Engineer: The target is the IIA component of a phosphoenolpyruvate-dependent sugar phosphotransferase system.

Target sequence: MIDNITADNLHLGCHAKNKAEVLAMIGKEFKLKGYINQDCISFLAEREQQVSTFLGNGITLPHLPKSATNIIVKTGVEIFQFPDGVIWDRSNVMFIAIGVIAKEKEHIDVLKDIASIFSDEIIANALSLISNKQDFLRILNRK

Starting binder: SSKPFTREEVEKMLRGFVERAAKKRPAAREEFERLAREAMAEILKVLDNDRKVLKIVAKFGLKARRIAAQ

Predicted starting complex, target first:
């Protein structure tokens, strides 16, 4: 799954005032690209309210709650980089939001791949700073 | 695992950081450029080790981000 990410799935140099704006941006992109058959912004917010998707190292994994999986048309990942940061929780600042739409059996594998890559603080910090999409992809696809 | 970064690839990365930082805080451009030159000098000593290269790139980038935010 992560190996299938292309430049079209990368949104570098983004800016947002707060978490709500980030989730709106992600939900709009998911609808635009046909991953979902109806608006999901409120579902993304609902899922975030249950348990924050913040992973550490400035990374979040916004995704749908289990109750909304019936709106999924196809699996996809969209990565949004915020070089100036967005306050995510009281003391957490996010620099990369990785929006995930995944059917249930693909969901675990996608999240596992992402968590493995971004658990590396050096990699996560570098990706939060890179301004060129091809360099971003090269670093993201390291093995 | 992955192939080493070339000198040219690293130069492009650092220049991109300098331009982003200088756009946000133009008065500090010379400082950003000095930090980039220092980072490049260290990187050239470890160019064959992409993880060490990324560590230095990240250290420089985080410092530039902090200065630009002041």
């Amino acid at each position: 799954m992560i190996d299938n990410i292309t430049a079209d799935n990368l949104h570098l140099g983004c800016h947002a005032k707060n978490k709500a704006e980030v989730l709106a941006m992600i939900g709009k992109e998911f609808k635009l690209k046909g991953y979902i058959n109806q608006d999901c912004i409120s579902f993304l917010a609902e899922r975030e309210q249950q348990v924050s998707t913040f992973l550490g190292n400035g990374i979040t994994l916004p995704h749908l709650p289990k109750s909304a999986t019936n709106i999924i048309v196809k699996t996809g990942v969209e990565i949004f980089q915020f070089p100036d940061g967005v306050i995510w929780d009281r003391s957490n600042v996010m620099f990369i939001a990785i929006g995930v739409i995944a059917k249930e059996k693909e969901h675990i594998d996608v999240l596992k791949d992402i968590a493995s890559i971004f658990s590396d603080e050096i990699i996560a910090n570098a990706l939060s700073l890179i301004s060129n999409k091809q360099d971003f992809l090269r670093i993201l696809n390291r093995k | 695992s992955s192939k080493p970064f070339t000198r040219e690839e690293v130069e492009k990365m650092l220049r991109g950081f300098v331009e982003r930082a200088a756009k946000k805080r133009p008065a500090a451009r010379e400082e950003f450029e000095r930090l980039a030159r220092e980072a490049m000098a260290e990187i050239l000593k470890v160019l064959d080790n992409d993880r060490k290269v990324l560590k230095i790139v990240a250290k420089f980038g985080l410092k530039a981000r902090r200065i630009a935010a002041q």

Analyst: The structures and binding effects, however plausible, are all computed rather than measured.

Engineer: What would you expect glycine in place of the binder's Asp48 to do to binding?

Analyst: Probably strengthen it, so this design becomes the baseline that replacements build on. Neither loop residue makes steady contact with the target, so the contacts don't explain the predicted gain.

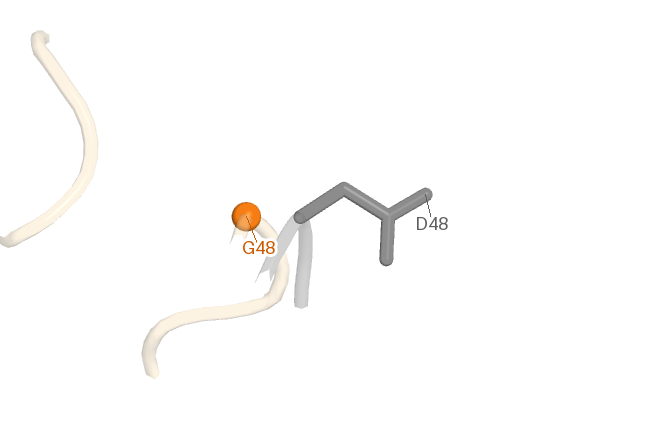
Glycine in place of Asp48, with old side chains gray, new ones orange and target residues blue, though none is near enough to appear here. Each close-up shows one of several predicted models, with close polar atoms joined by dashes; only those that persist from model to model count as bonds in the text.

Engineer: Give me a call on methionine in place of Arg51: keep, cut, or indifferent?

Analyst: Cut; predicted binding worsens. This helix 3 arginine forms a salt bridge with the target's Asp120 and rests against Ile122. Methionine meets Ile123 instead, and the binder's Ala58 leaves target Asn125. The lost charge pairing probably matters.

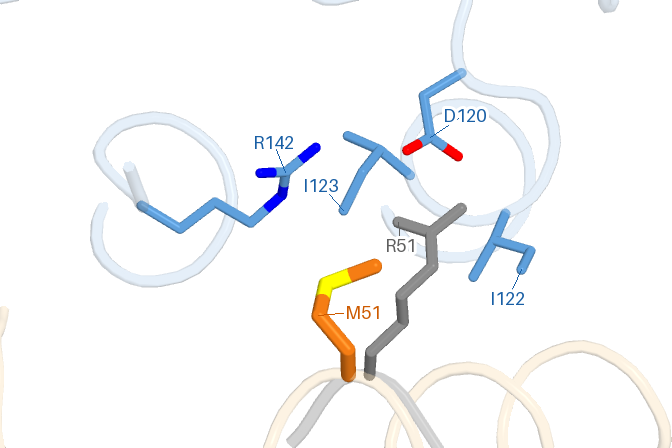
Methionine in place of Arg51, near target Asp120, Ile122, Ile123 and Arg142.

Engineer: With glutamate in place of Lys3, which way does binding move?

Analyst: Neither way appreciably, as modelled, so lysine stays. Both loop residues hydrogen-bond to the target's Arg138 through their backbone, which may explain the tolerance, although the binder's Pro4 loses its own bond to Arg138.

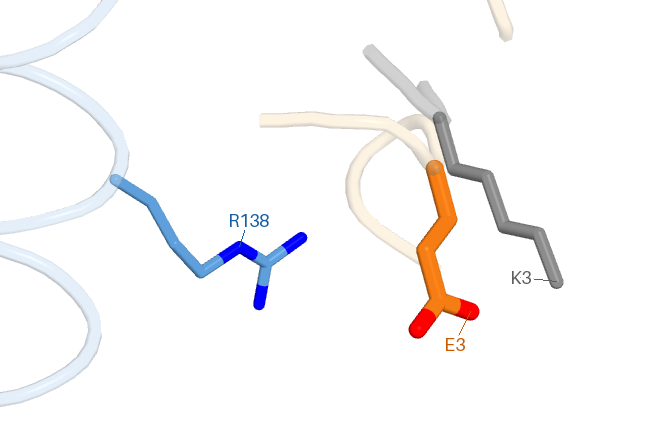
Glutamate in place of Lys3, beside target Arg138.

Engineer: Could tyrosine in place of Lys24 cost the binder some grip?

Analyst: Yes, the predicted grip loosens sharply. Lys24, on helix 1, forms a salt bridge with the target's Asp84, which neutral tyrosine cannot reproduce. The variant has no reliable modelled placement.

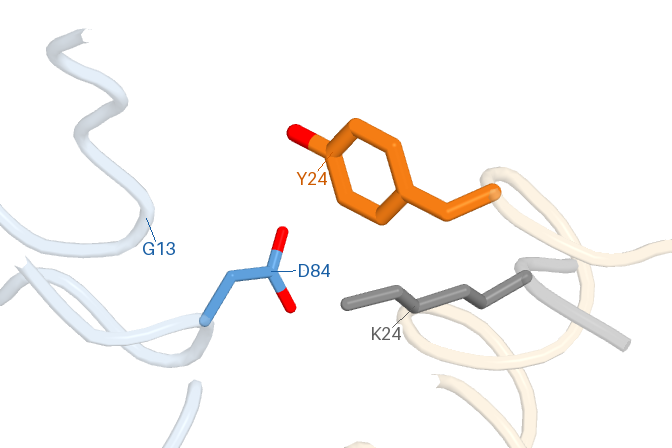
Tyrosine in place of Lys24, with target Gly13 and Asp84.

Engineer: Suppose someone put phenylalanine in place of Leu54. Would that be an upgrade?

Analyst: No, more of a wash in the predictions, so leucine stays. From helix 3, leucine touches the target's Ile139, while phenylalanine also reaches Ile123 and Arg142. The binder's Pro4 and Ala58 lose contacts, however, perhaps offsetting the extra packing.

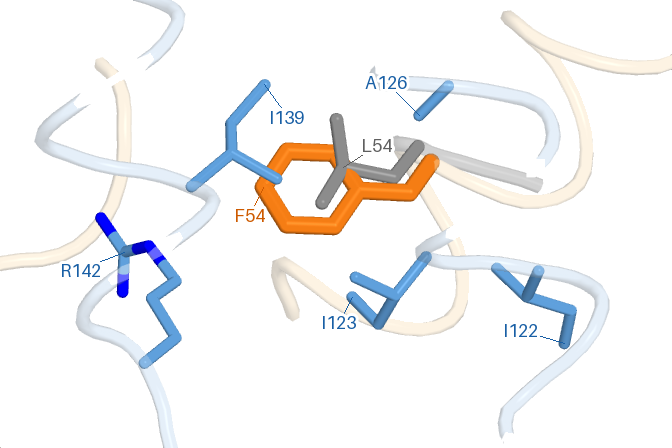
Phenylalanine in place of Leu54, near target Ile123, Ile139 and Arg142.

Engineer: How does valine in place of Arg51 stack up against the baseline?

Analyst: Far behind on predicted binding, with no dependable bound arrangement. Like methionine, valine cannot pair with the target's Asp120. It is also shorter and less suited to a helix, which may explain the steeper fall.

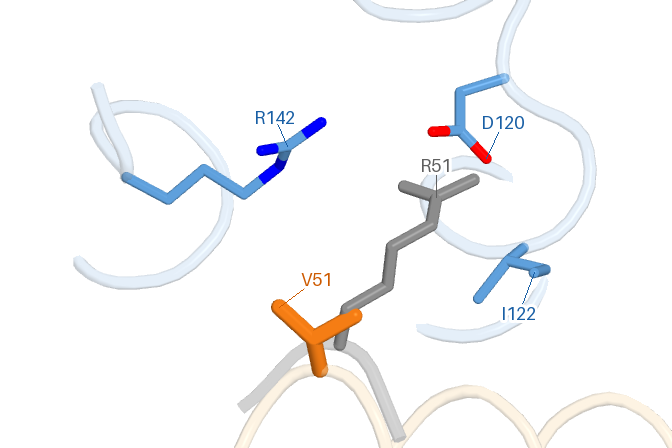
Valine in place of Arg51, with target Asp120, Ile122 and Arg142.

Engineer: What should tyrosine in place of Arg65 do to binding, if anything?

Analyst: Weaken it greatly, the predictions say. This helix 3 arginine hydrogen-bonds to the target's Pro83 and Ser128 backbones and the Ser128 side chain, while lying against Phe95 and Leu129. Tyrosine's single hydroxyl probably cannot sustain that network, and the variant's placement is uncertain.

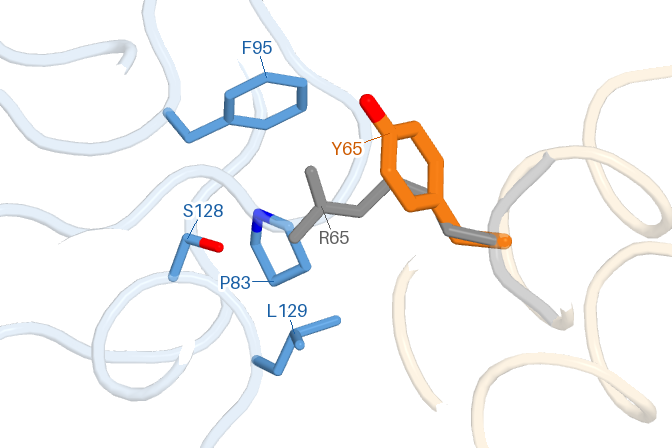
Tyrosine in place of Arg65, overlaid on the baseline's pose beside target Pro83, Phe95, Ser128 and Leu129.

Engineer: Keep, cut, or indifferent on glycine in place of Met13?

Analyst: Cut; computed binding is much worse, and no trustworthy complex emerges. Methionine reaches from helix 1 to the target's Ile130 and Asp135. Glycine removes that side chain and may also loosen the helix.

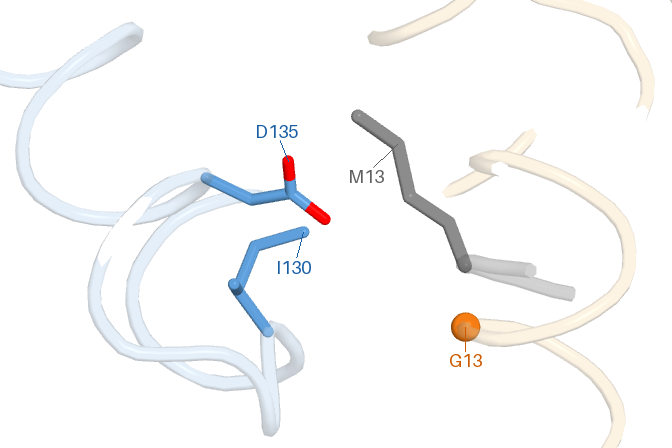
Glycine in place of Met13, facing target Ile130 and Asp135.

Engineer: For phenylalanine in place of Gly61, what is the direction of any change?

Analyst: Steeply downward for predicted binding. Gly61, on helix 3, only grazes the target's Leu129. A ring might crowd the interface there, though the variant is too uncertainly positioned to show it.

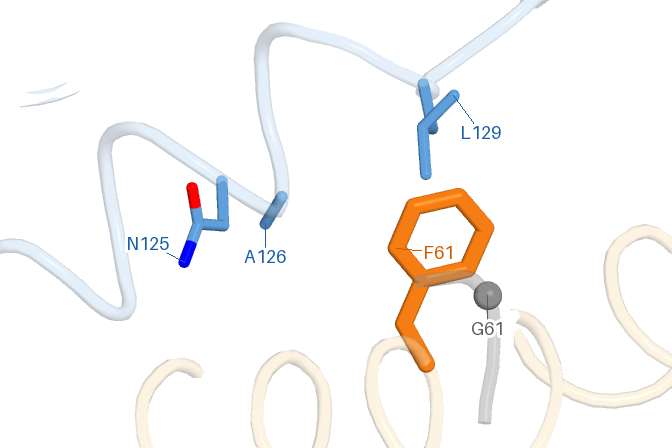
Phenylalanine in place of Gly61, near target Asn125, Ala126 and Leu129.

Engineer: Could leucine in place of Phe5 cost any grip?

Analyst: Yes, the modelled grip loosens greatly, leaving no convincing fit. This loop phenylalanine lies against the target's Arg138 and Ile139. Leucine is also hydrophobic, so the ring's size or flat face seems important.

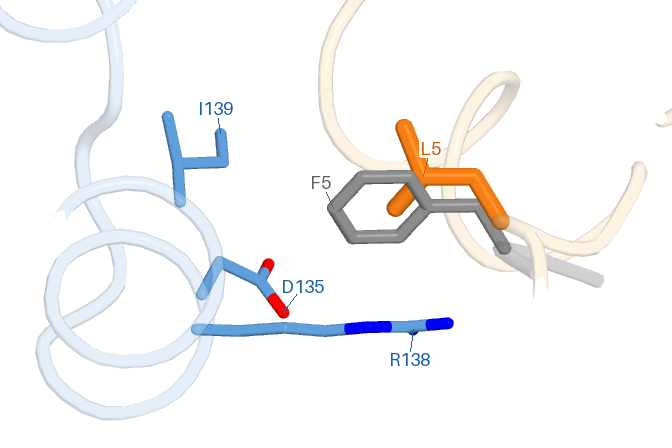
Leucine in place of Phe5, with target Asp135, Arg138 and Ile139.

Engineer: Would glutamate in place of Lys24 be an upgrade?

Analyst: No, a large predicted downgrade, without a reliable bound structure. Where lysine pairs with the target's Asp84, glutamate would bring a like charge. Together with the tyrosine result, this suggests the position needs a positive side chain.

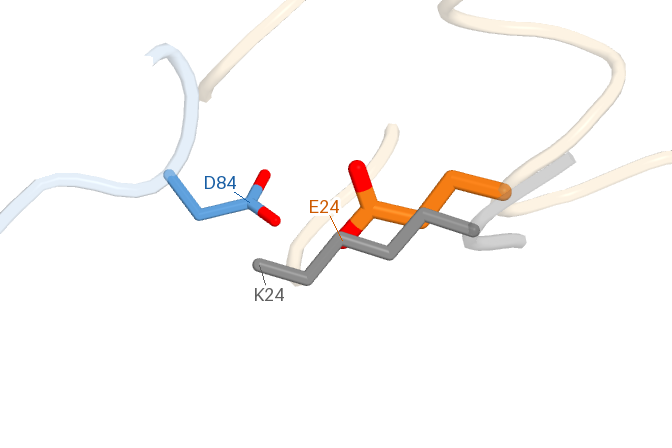
Glutamate in place of Lys24, opposite target Asp84.

Engineer: How does leucine in place of Arg20 compare with the baseline?

Analyst: Behind it on computed binding. From helix 1, arginine leans on the target's Pro83 and hydrogen-bonds to the Leu129 backbone. Leucine's side chain cannot make that bond and only brushes Pro83, which likely explains the drop.

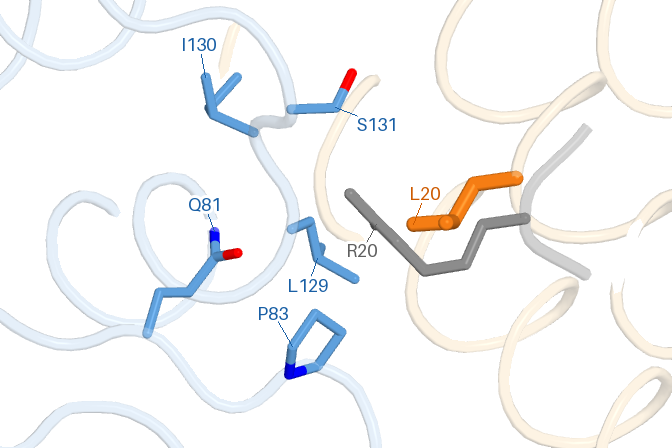
Leucine in place of Arg20, near target Gln81, Pro83 and Leu129.

Engineer: What would you expect from glutamine in place of Leu54?

Analyst: Much weaker predicted binding, with the binder's position in doubt. Leucine and phenylalanine both offer the target's Ile139 a nonpolar surface, and a polar amide probably suits that patch poorly.

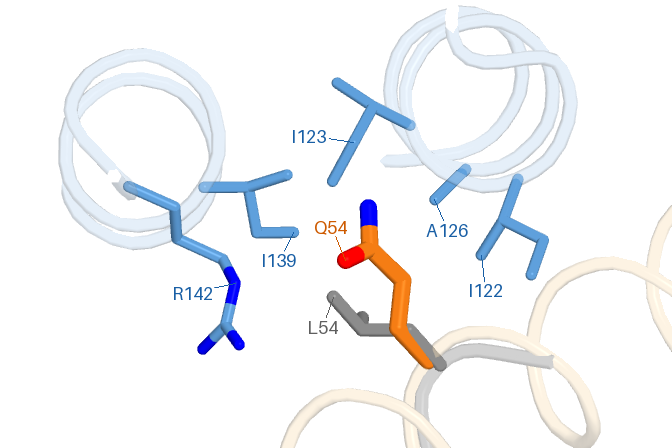
Glutamine in place of Leu54, overlaid on the baseline's pose near target Ile123, Ala126 and Ile139.

Engineer: Your call on tyrosine in place of Lys55: keep, cut, or indifferent?

Analyst: Cut; modelled binding worsens. Both side chains rest against the target's Ile122 from helix 3, so the contacts leave the difference unexplained.

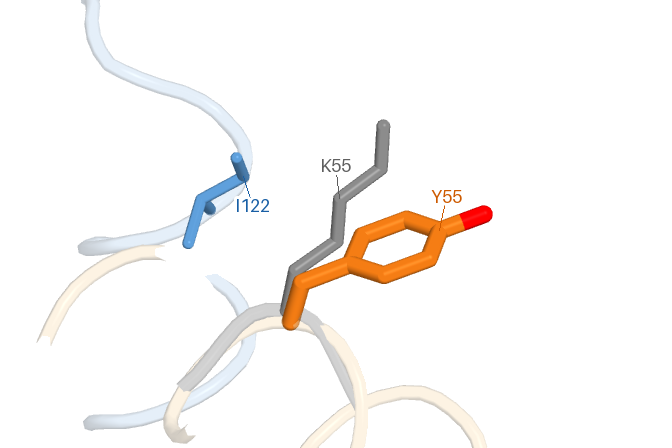
Tyrosine in place of Lys55, beside target Ile122.

Engineer: Which way does binding go with valine in place of Phe5?

Analyst: Sharply downward in the predictions, with no credible placement. Valine is smaller still than leucine, and presumably cannot cover the target's Arg138 and Ile139 as the ring does.

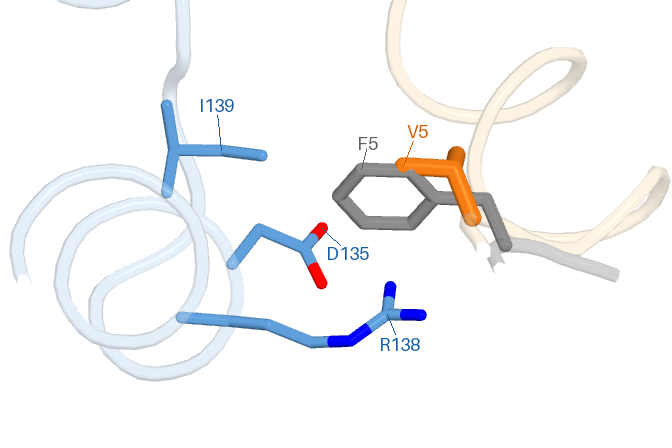
Valine in place of Phe5, with target Asp135, Arg138 and Ile139.

Engineer: Could arginine in place of Lys12 cost some grip?

Analyst: No, the predicted grip tightens greatly, and this design becomes the baseline. The helix 1 lysine has no lasting target contact, whereas arginine meets the target's Asn132 and forms a salt bridge with Asp135. The charge is unchanged, so its longer reach and broader tip probably help. The binder's Ala58 also shifts from target Asn125 to Ala126.

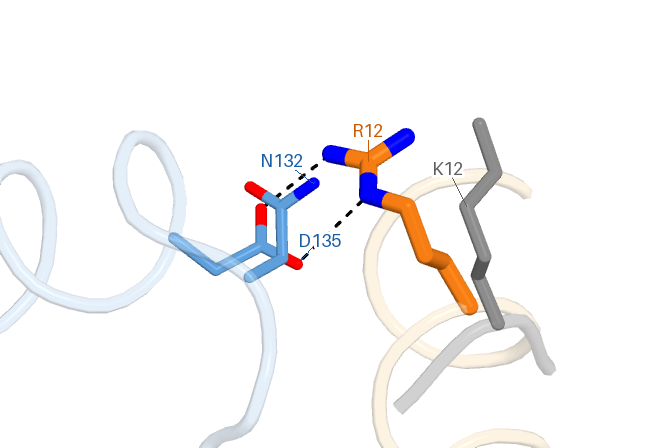
Arginine in place of Lys12, near target Asn132 and Asp135.

Engineer: Suppose someone put isoleucine in place of Phe17. An upgrade?

Analyst: Yes, a predicted upgrade, and it joins the baseline. On helix 1, phenylalanine touches the target's Leu129 and Ile130, while isoleucine keeps only Leu129. The binder also loses Arg20's bond to the target's Leu129 backbone and Ala58's contact with target Ala126. These losses don't account for the gain.

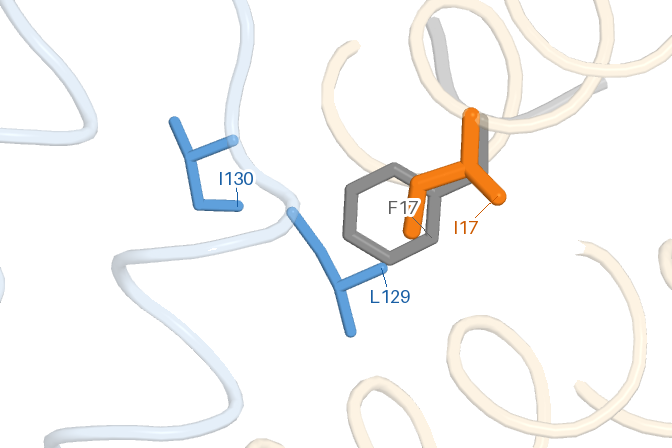
Isoleucine in place of Phe17, facing target Leu129 and Ile130.

Engineer: How does isoleucine in place of Gly61 stack up against the baseline?

Analyst: Far behind on modelled binding. Isoleucine presses against the target's Ala126 and Leu129, and the binder's Arg20 gains contacts with target Gln81 and Leu129. But the binder's Leu62 and Arg65 come away from Leu129, and its Lys24 no longer packs against target Asp84. As with phenylalanine, added bulk may disturb the surrounding fit.

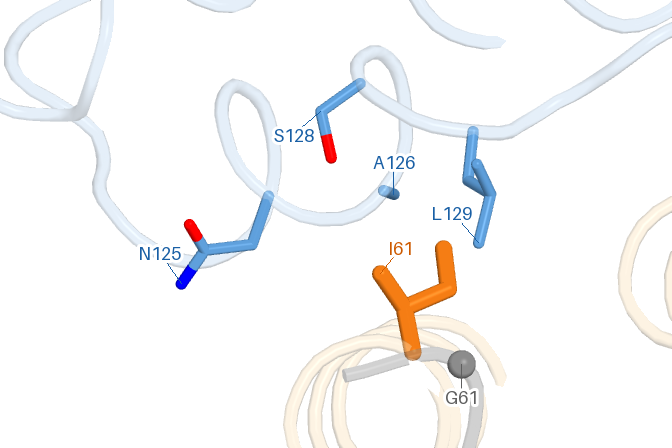
Isoleucine in place of Gly61, with target Asn125, Ala126, Ser128 and Leu129.

Engineer: Which design ranks highest overall?

Analyst: The one with glycine in place of Asp48, arginine in place of Lys12 and isoleucine in place of Phe17. Its predicted binding is far better than the starting binder's, and its interface is modelled with confidence.

Its sequence: SSKPFTREEVERMLRGIVERAAKKRPAAREEFERLAREAMAEILKVLGNDRKVLKIVAKFGLKARRIAAQ

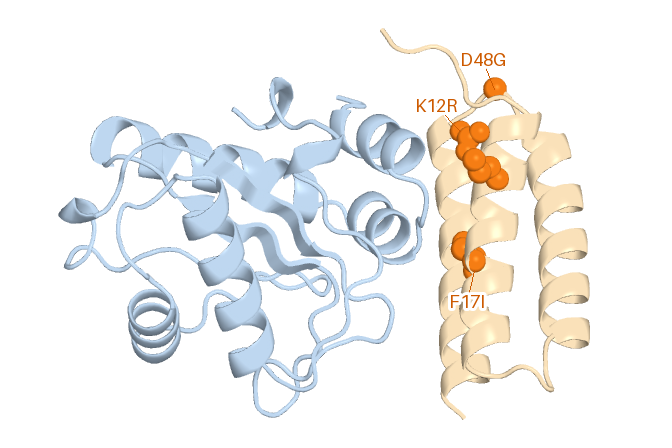
The whole final complex, with the target pale blue, the binder pale orange and side chains that differ from the start as orange spheres.

Engineer: What does this target want from a binder?

Analyst: The predictions favor nonpolar packing around the target's Leu129, Ile130 and Ile139. On the binder, that means an aromatic ring at position 5, methionine at 13, isoleucine over phenylalanine at 17, and leucine or phenylalanine at 54. Leu62 also touches this surface, though no replacement tests it.

They also favor positive side chains facing the target's aspartates: binder Arg12 with Asp135, Lys24 with Asp84, and Arg51 with Asp120. The binder's Arg65 supplies a hydrogen-bond network, Arg20 is preferred to leucine, and Lys55 to tyrosine. Its Glu9 and Asp50 pair with the target's Arg138 and Arg142, but their importance is untested.

The predictions argue against removing the positive partners of those aspartates, shrinking the binder's Phe5 or Met13, making position 54 polar, or putting bulk at Gly61, even when that bulk adds contacts.